# Fitting an antibody Fv to primosomal replication protein N

A proline stands out on a short loop between two strands of primosomal replication protein N from Chitinilyticum, the target here. The sequence shown may be a single domain.

Target sequence: MRNRILLEGILDTVLTLRQTPAGIPIVEGELLHESEQHEAGLTRKVKCVVKIVVIGKPAEQFCRIPVHSTVRCKGFLAALNHRQPDRLVMHIDEYEFSESRKDHVPT

Starting Fv: VH: QVQLQQSGAELVKPGASVKLSCKASGYTSDYNTMQWVKQRPGQGLEWIGEIIPGFDLANYNQKFKGKATLTVDTSSSTAYMQLSSLTSEDSAVYYCANGRSYSDYWGQGTTLTVSS VL: DVVMTQTPLSLPVSLGDQASISCRSSQSLDHDLLDNQLHWYLQKPGQSPKLLIYKVSNRASGVPDRFSGSGSGTDFTLKISRVEAEDLGVYFCSQGTHNPATFGGGTKLEIK

Backbone model:
Amino acid sequence: MRNRILLEGILDTVLTLRQTPAGIPIVEGELLHESEQHEAGLTRKVKCVVKIVVIGKPAEQFCRIPVHSTVRCKGFLAALNHRQPDRLVMHIDEYEFSESRKDHVPT
Amino acid sequence: QVQLQQSGAELVKPGASVKLSCKASGYTSDYNTMQWVKQRPGQGLEWIGEIIPGFDLANYNQKFKGKATLTVDTSSSTAYMQLSSLTSEDSAVYYCANGRSYSDYWGQGTTLTVSS
Amino acid sequence: DVVMTQTPLSLPVSLGDQASISCRSSQSLDHDLLDNQLHWYLQKPGQSPKLLIYKVSNRASGVPDRFSGSGSGTDFTLKISRVEAEDLGVYFCSQGTHNPATFGGGTKLEIK
């Protein structure tokens, strides 16, 4: 069965890199998504927060993405843990990003 | 807290295989790793490998590739290590250890004796 | 793989003495994004290893403050300010900065 997800969102929290005890890199975080979608002939706003994880060598580069960047992610969905199979996390294996505007601090 | 209960002592003949178990009780994340460590009498610790249960991802010390196979049954919170083609060099105490970024919790050890 | 070299291999002390154990890695354990993943374990006679110090200098829960860790790069030290009888055993350093994890050869602390 296929399990492939495309999602664009904003990194709303500072990412921290950790390792397993044997040195496998892991990054955990959240992606804030806002969009307009067409459903049942109507336009509706969609706003959600998606838990994300990056594991292995890509995690070292992913964690360097500045907070508030827009990230276009590809990956798959998995359960947060076996006890909460309806709590989902997106495992990211491909991404592109663009930084937020740097010309002024919003107020 | 996590407690790790390992399977009992094993006495086996050379050339056989054995499957050791490590059951975790208490709450653990599927992103915590279960590690396996070898200790021969009077010797130091050798890291065998680790498995992340949520990913079925095993990472082996090259020395133990082909010797050790790590698996996990997440429904029972039990990790397994199979050792194949046993020789007297495999006689040791084997520990499991669990943690997120470092090994906080260790099992009591399983003694494996490989003898003719 | 990163080779971890401990010295001394055996450390005889009198009760109340300061003890110092060295751990040297074959490559730097410093990382630009990660905490240094150098850890210390104590294995008392007949027991499993127990975490003593994590990430160079942090004492694990229940570890007395007479234990301290320090160092960076390739050179790390565990110190015991006043050795007690319960401190007997073998001390191991380990690293988890570079896959795969590796252990030092151990230092046996003995009371004379």

All structures and binding effects come from computational prediction, not experiment. HC and LC denote the binder's heavy and light chains, each numbered sequentially. Every candidate is built on and compared with the template, the best design so far. The starting Fv cannot be placed reliably on the target.

## HC p.Phe55Leu, HC p.Arg100Ile and LC p.Leu34Phe

These three substitutions leave predicted affinity essentially unchanged, so the template stays. The candidate does acquire a defined pose. HC Leu55 in CDR-H2 meets target Ile55, and LC Phe34 in CDR-L1 lies against target Leu17, Arg18, Gln19 and Pro25. HC Ile100 in CDR-H3 finds no lasting partner.

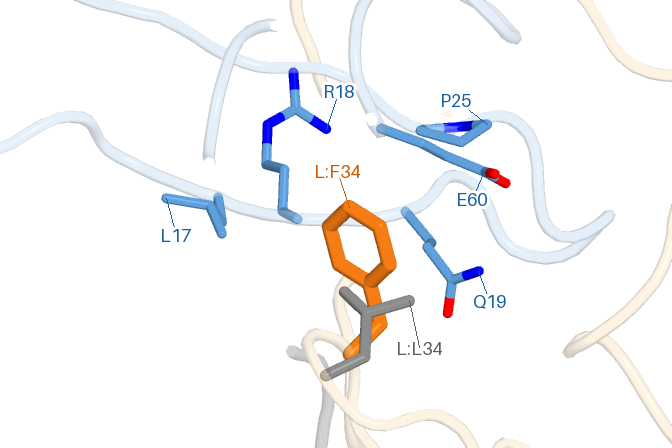
LC p.Leu34Phe near target Leu17, Arg18, Gln19 and Pro25, with the old side chain gray, the new one orange and the target blue. These views use one predicted model apiece and draw its polar contacts as dashes; the discussion ignores those that don't recur across predictions.

## HC p.Tyr31Trp, HC p.Tyr102Leu and LC p.Gly96Thr

Enlarging a CDR-H1 ring, removing one from CDR-H3 and replacing a CDR-L3 glycine is computed to be unfavorable. Neither template nor candidate docks reliably, so contacts offer no explanation.

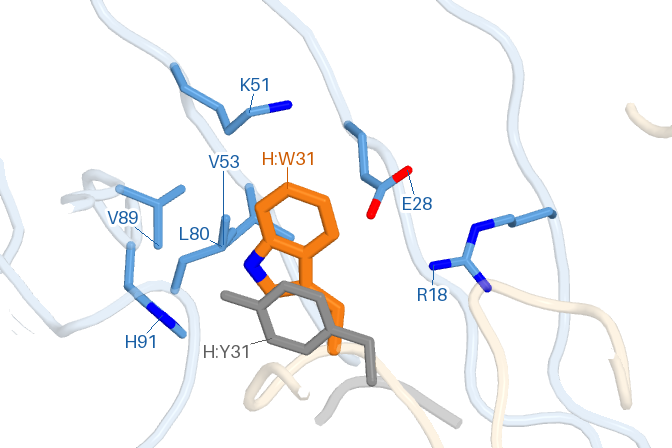
HC p.Tyr31Trp near target Arg18, Glu28 and Leu80.

## HC p.Asp30Leu and HC p.Ser101Asp

Removing an acid from CDR-H1 and adding one to CDR-H3 makes no appreciable difference to predicted binding. The pose remains uncertain, and the template stands.

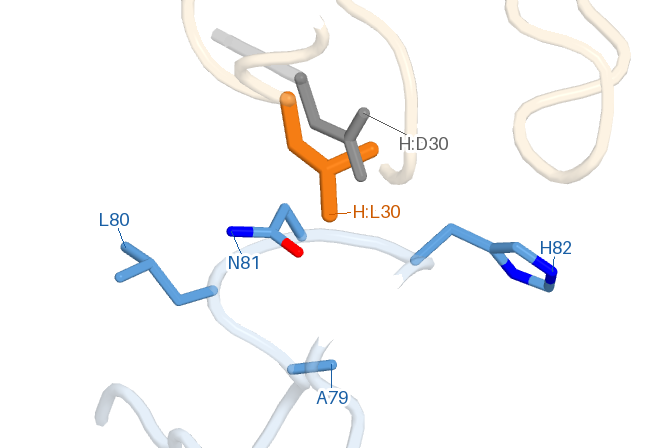
HC p.Asp30Leu near target Leu80, Asn81 and His82.

## HC p.Thr33Val and LC p.Leu34Phe

With this pair, predicted affinity increases, and the candidate becomes the template. A defined pose emerges, with HC Val33 in CDR-H1 against target Thr20 and Pro21. Exchanging a hydroxyl for a methyl plausibly suits the nonpolar proline ring. LC Phe34 again covers target Leu17, Arg18, Gln19 and Pro25. It did so earlier without a net gain, but neither substitution is tested alone.

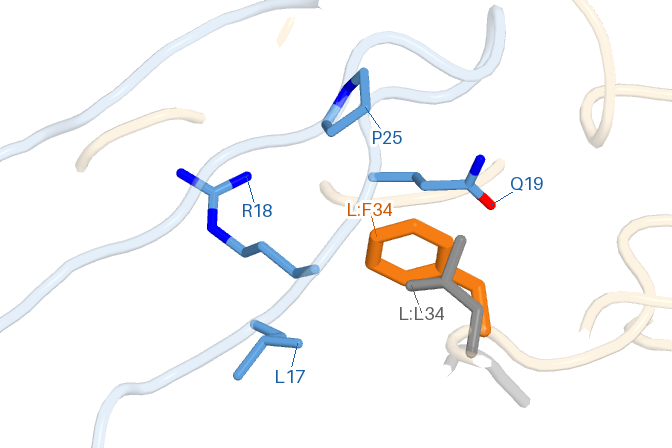
LC p.Leu34Phe beside target Leu17, Arg18, Gln19 and Pro25.

## HC p.Arg100Lys and LC p.Gly96Arg

This candidate is predicted to bind much worse and is dropped. In the template, HC Arg100 touches the like-charged target Arg18, while LC Gly96 forms a backbone hydrogen bond with target Gly23. The candidate has no dependable pose. Lysine keeps the positive charge, and arginine may be too bulky where the backbones meet.

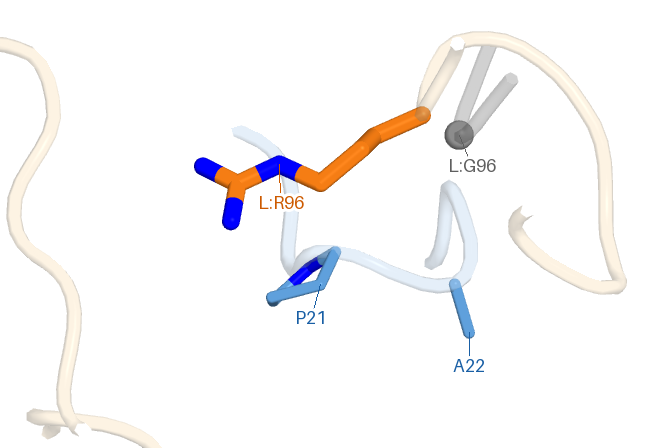
LC p.Gly96Arg near target Pro21 and Ala22.

## HC p.Gly54Gln, LC p.His31Gly and LC p.Asp35Pro

Predicted affinity increases greatly, and all three substitutions enter the template. HC Gly54 in CDR-H2 had no steady partner, whereas glutamine's amide hydrogen-bonds to target Arg18 and the Leu80 backbone. In CDR-L1, position 31 makes no stable contact before or after, and Pro35 gives up aspartate's faint contact with target Gln19.

Elsewhere, HC Glu50 gains contact with target Thr20 and HC Phe55 with target Ile26. LC Leu33 shifts from target Arg64 to Glu60, and HC Arg100 no longer crowds the charge of target Arg18. New hydrogen bonds and altered loop shape could both contribute.

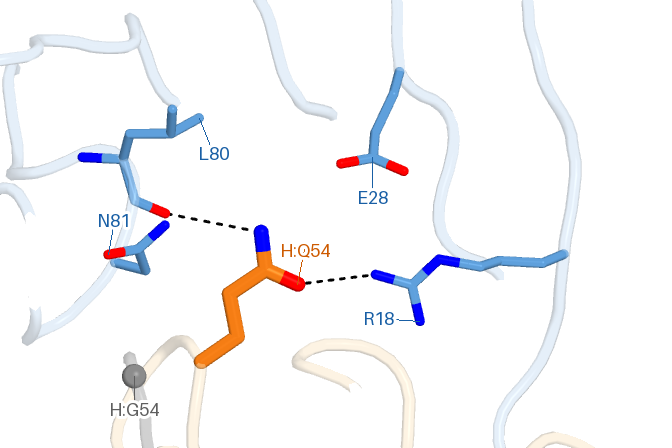
HC p.Gly54Gln beside target Arg18, Glu28, Leu80 and Asn81.

## HC p.Gly99Tyr and LC p.Asp32Glu

Together these are computed to be strongly unfavorable, and neither is kept. HC Tyr99 in CDR-H3 rests against target Pro21, which glycine only grazed. LC Glu32 preserves aspartate's salt bridge to target Arg64. The contacts do not explain the loss, although replacing glycine might strain the loop.

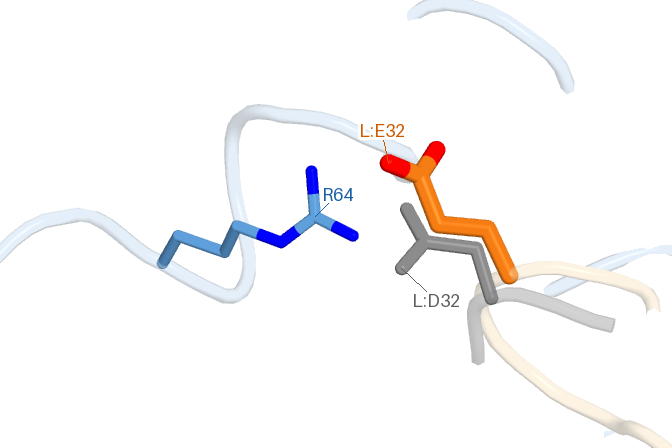
LC p.Asp32Glu beside target Arg64.

## HC p.Ser29Gly, HC p.Tyr31Phe and LC p.Ala101Leu

Predicted affinity decreases sharply, leaving the template in place. In the template, HC Ser29 in CDR-H1 has no steady partner, HC Tyr31 leans on target Arg18, and LC Ala101 in CDR-L3 meets target Ala22. The candidate cannot be positioned with confidence, which leaves the cause open.

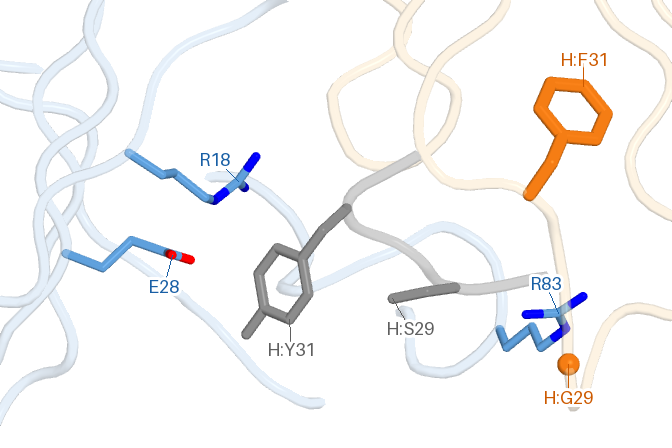
HC p.Tyr31Phe and HC p.Ser29Gly, overlaid on the template's pose near target Arg18, Glu28 and Arg83.

## HC p.Asp56Thr, HC p.Tyr102Ile and LC p.Ala101Val

The resulting Fv is predicted to bind worse and is set aside. The substituted positions behave much as before: HC Thr56 has no steady contact, HC Ile102 brushes target Pro21, and LC Val101 meets target Ala22. HC Ser101 gains contact with target Gln19, and LC Gln37 now hydrogen-bonds to it. However, LC Asn99 loses its backbone hydrogen bond to target Ala22 and its contact with Ile24, suggesting that CDR-L3 sits less snugly.

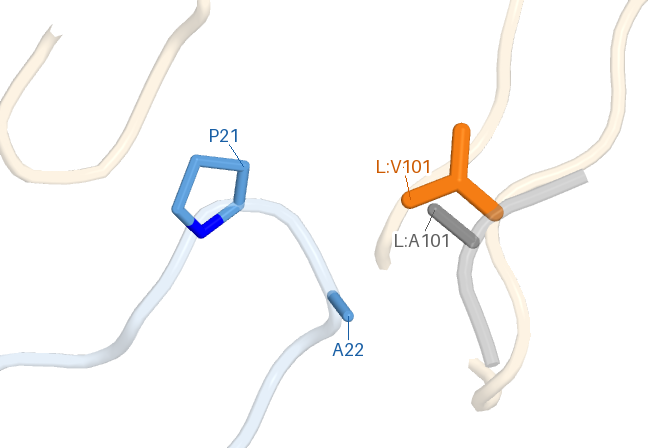
LC p.Ala101Val beside target Pro21 and Ala22.

## HC p.Phe55Glu, HC p.Tyr102Gln and LC p.Asn99Arg

This polar trio is computed to be highly unfavorable and is discarded. In the template, HC Phe55 lies on target Ile26, Val53, Ile55 and His91, HC Tyr102 skims target Pro21, and LC Asn99 holds target Ala22 and Ile24. No reliable pose survives. Putting a carboxylate on that largely hydrophobic patch is probably costly, though the other substitutions may share responsibility.

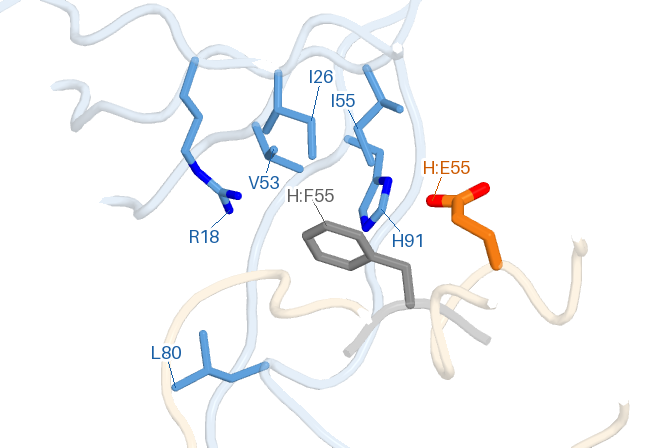
HC p.Phe55Glu near target Ile26, Val53, Ile55 and His91.

## HC p.Pro53Ala and LC p.Asp32Val

These substitutions are computed to be neutral, so the template is retained. HC Ala53 hydrogen-bonds through its backbone to target His82, where proline had no steady contact. LC Val32 forfeits the salt bridge to target Arg64. HC Tyr31 gains a hydrogen bond to target Glu28, HC Gln54 trades its bond to target Arg18 for contact with Asn81, and HC Phe55 leaves target Ile26. Gains and losses may cancel.

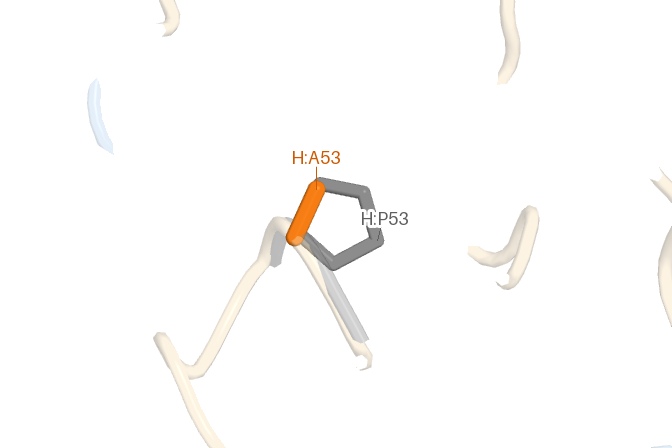
HC p.Pro53Ala, with no target residue close enough to be drawn.

## HC p.Phe55Trp and LC p.Ala101Leu

With both side chains enlarged, predicted affinity decreases, and the candidate is not adopted. HC Trp55 keeps target Val53, Ile55 and His91 and adds a hydrogen bond to the histidine, but loses Ile26. LC Leu101 reaches target Pro21 as well as Ala22. HC Gln54 again exchanges target Arg18 for Asn81. The larger indole may fit the patch less well than phenylalanine.

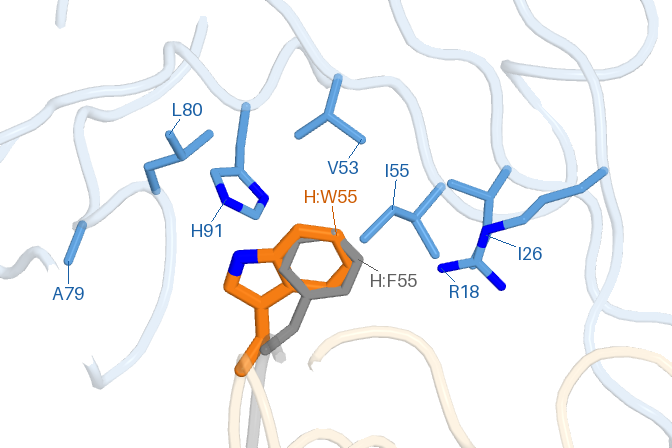
HC p.Phe55Trp beside target Ile26, Val53, Ile55 and His91.

## HC p.Pro53Asn and LC p.Leu34Phe revisited as LC p.Phe34Met

Asparagine at HC 53 with methionine at LC 34 is predicted to bind worse, so the template holds. HC Asn53 gains a backbone hydrogen bond to target His82, and HC Gln54 touches target Asn81, but HC Phe55 loses target Ile26. LC Met34 retains target Leu17, Arg18 and Gln19 while missing Pro25. A flat ring may span this surface better than a flexible chain.

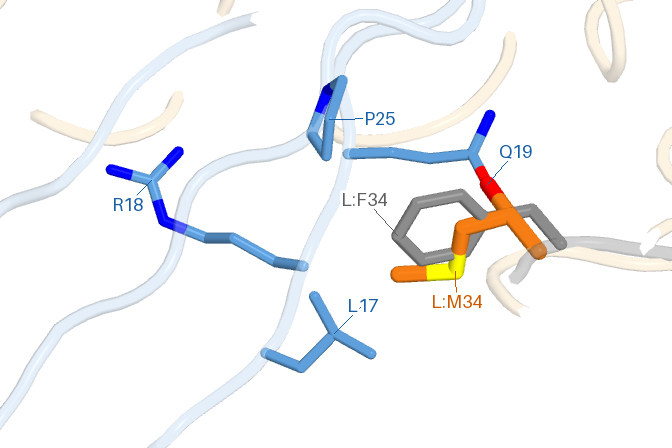
LC p.Phe34Met beside target Leu17, Arg18, Gln19 and Pro25.

## HC p.Tyr31Phe, HC p.Ser101Glu and LC p.Ala101Leu

This combination is computed to be favorable and becomes the template. LC Leu101 extends alanine's nonpolar contact from target Ala22 to Pro21. HC Phe31 loses tyrosine's contact with target Arg18. HC Glu101 replaces serine's hydrogen bond to the target Gln19 backbone with light contacts to Arg18, Gln19 and Pro21. Its charge may offset HC Arg100, which again approaches target Arg18. HC Gln54 swaps target Arg18 for Asn81, and HC Thr74 loses a hydrogen bond to target His82.

HC Phe31 and LC Leu101 fared poorly alongside HC p.Ser29Gly, as did LC Leu101 with HC p.Phe55Trp, so their value appears to depend on context.

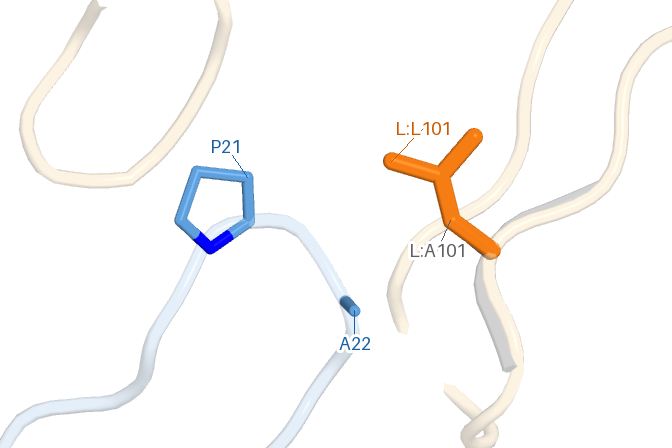
LC p.Ala101Leu beside target Pro21 and Ala22.

## HC p.Leu57Val, LC p.Gly96Phe and LC p.Leu101Arg

The candidate is predicted to bind far worse and is not carried forward. In the template, HC Leu57 touches target Ile55, LC Gly96 bonds to the target Gly23 backbone, and LC Leu101 covers target Pro21 and Ala22. The pose now becomes uncertain. Added bulk and charge probably suit this compact, nonpolar turn poorly, and valine shortens the reach toward target Ile55.

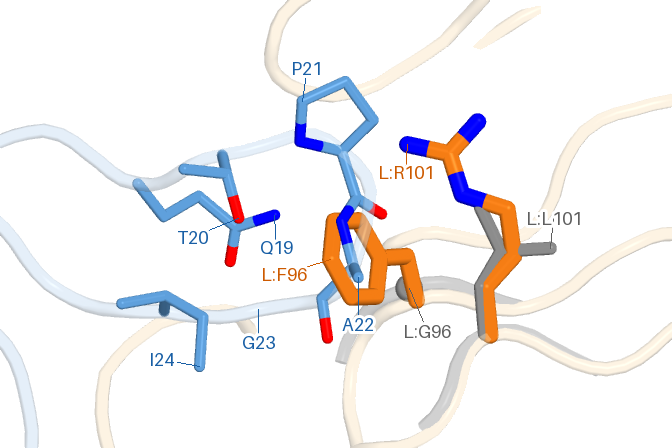
LC p.Gly96Phe and LC p.Leu101Arg, overlaid on the template's pose near target Pro21, Ala22 and Gly23.

## The resulting design and the target's preferences

The best design carries HC p.Tyr31Phe, p.Thr33Val, p.Gly54Gln and p.Ser101Glu, with LC p.His31Gly, p.Leu34Phe, p.Asp35Pro and p.Ala101Leu. It is predicted to bind far better than the starting Fv, and its modelled interface is moderately confident.

Final Fv: VH: QVQLQQSGAELVKPGASVKLSCKASGYTSDFNVMQWVKQRPGQGLEWIGEIIPQFDLANYNQKFKGKATLTVDTSSSTAYMQLSSLTSEDSAVYYCANGREYSDYWGQGTTLTVSS VL: DVVMTQTPLSLPVSLGDQASISCRSSQSLDGDLFPNQLHWYLQKPGQSPKLLIYKVSNRASGVPDRFSGSGSGTDFTLKISRVEAEDLGVYFCSQGTHNPLTFGGGTKLEIK

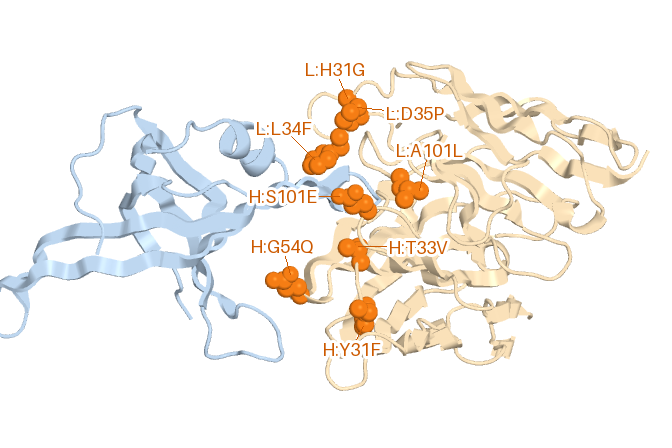
The final complex, with the target pale blue, the binder pale orange and substituted side chains as orange spheres.

The predictions favor enclosing the target's Thr20 to Gly23 turn with aliphatic side chains at HC 33 and LC 101, hydrogen bonds from HC Glu50, and backbone pairing from LC Gly96 and Asn99. On either side, they favor phenylalanine: LC 34 over target Leu17 to Gln19 and Pro25, and HC 55, supported by HC Leu57, on the hydrophobic patch around target Ile55.

Polar groups suit the rim. HC Gln54 bonds to the target Leu80 backbone, HC Asp30 pairs with target Arg83, and LC Asp32 pairs with target Arg64, although that last bridge appears replaceable.

The predictions argue against replacing LC Gly96 or HC Gly99, placing arginine in CDR-L3 beside the turn, and putting charge or extra bulk at HC 55. Because substitutions were always tested in groups, these preferences remain inferences.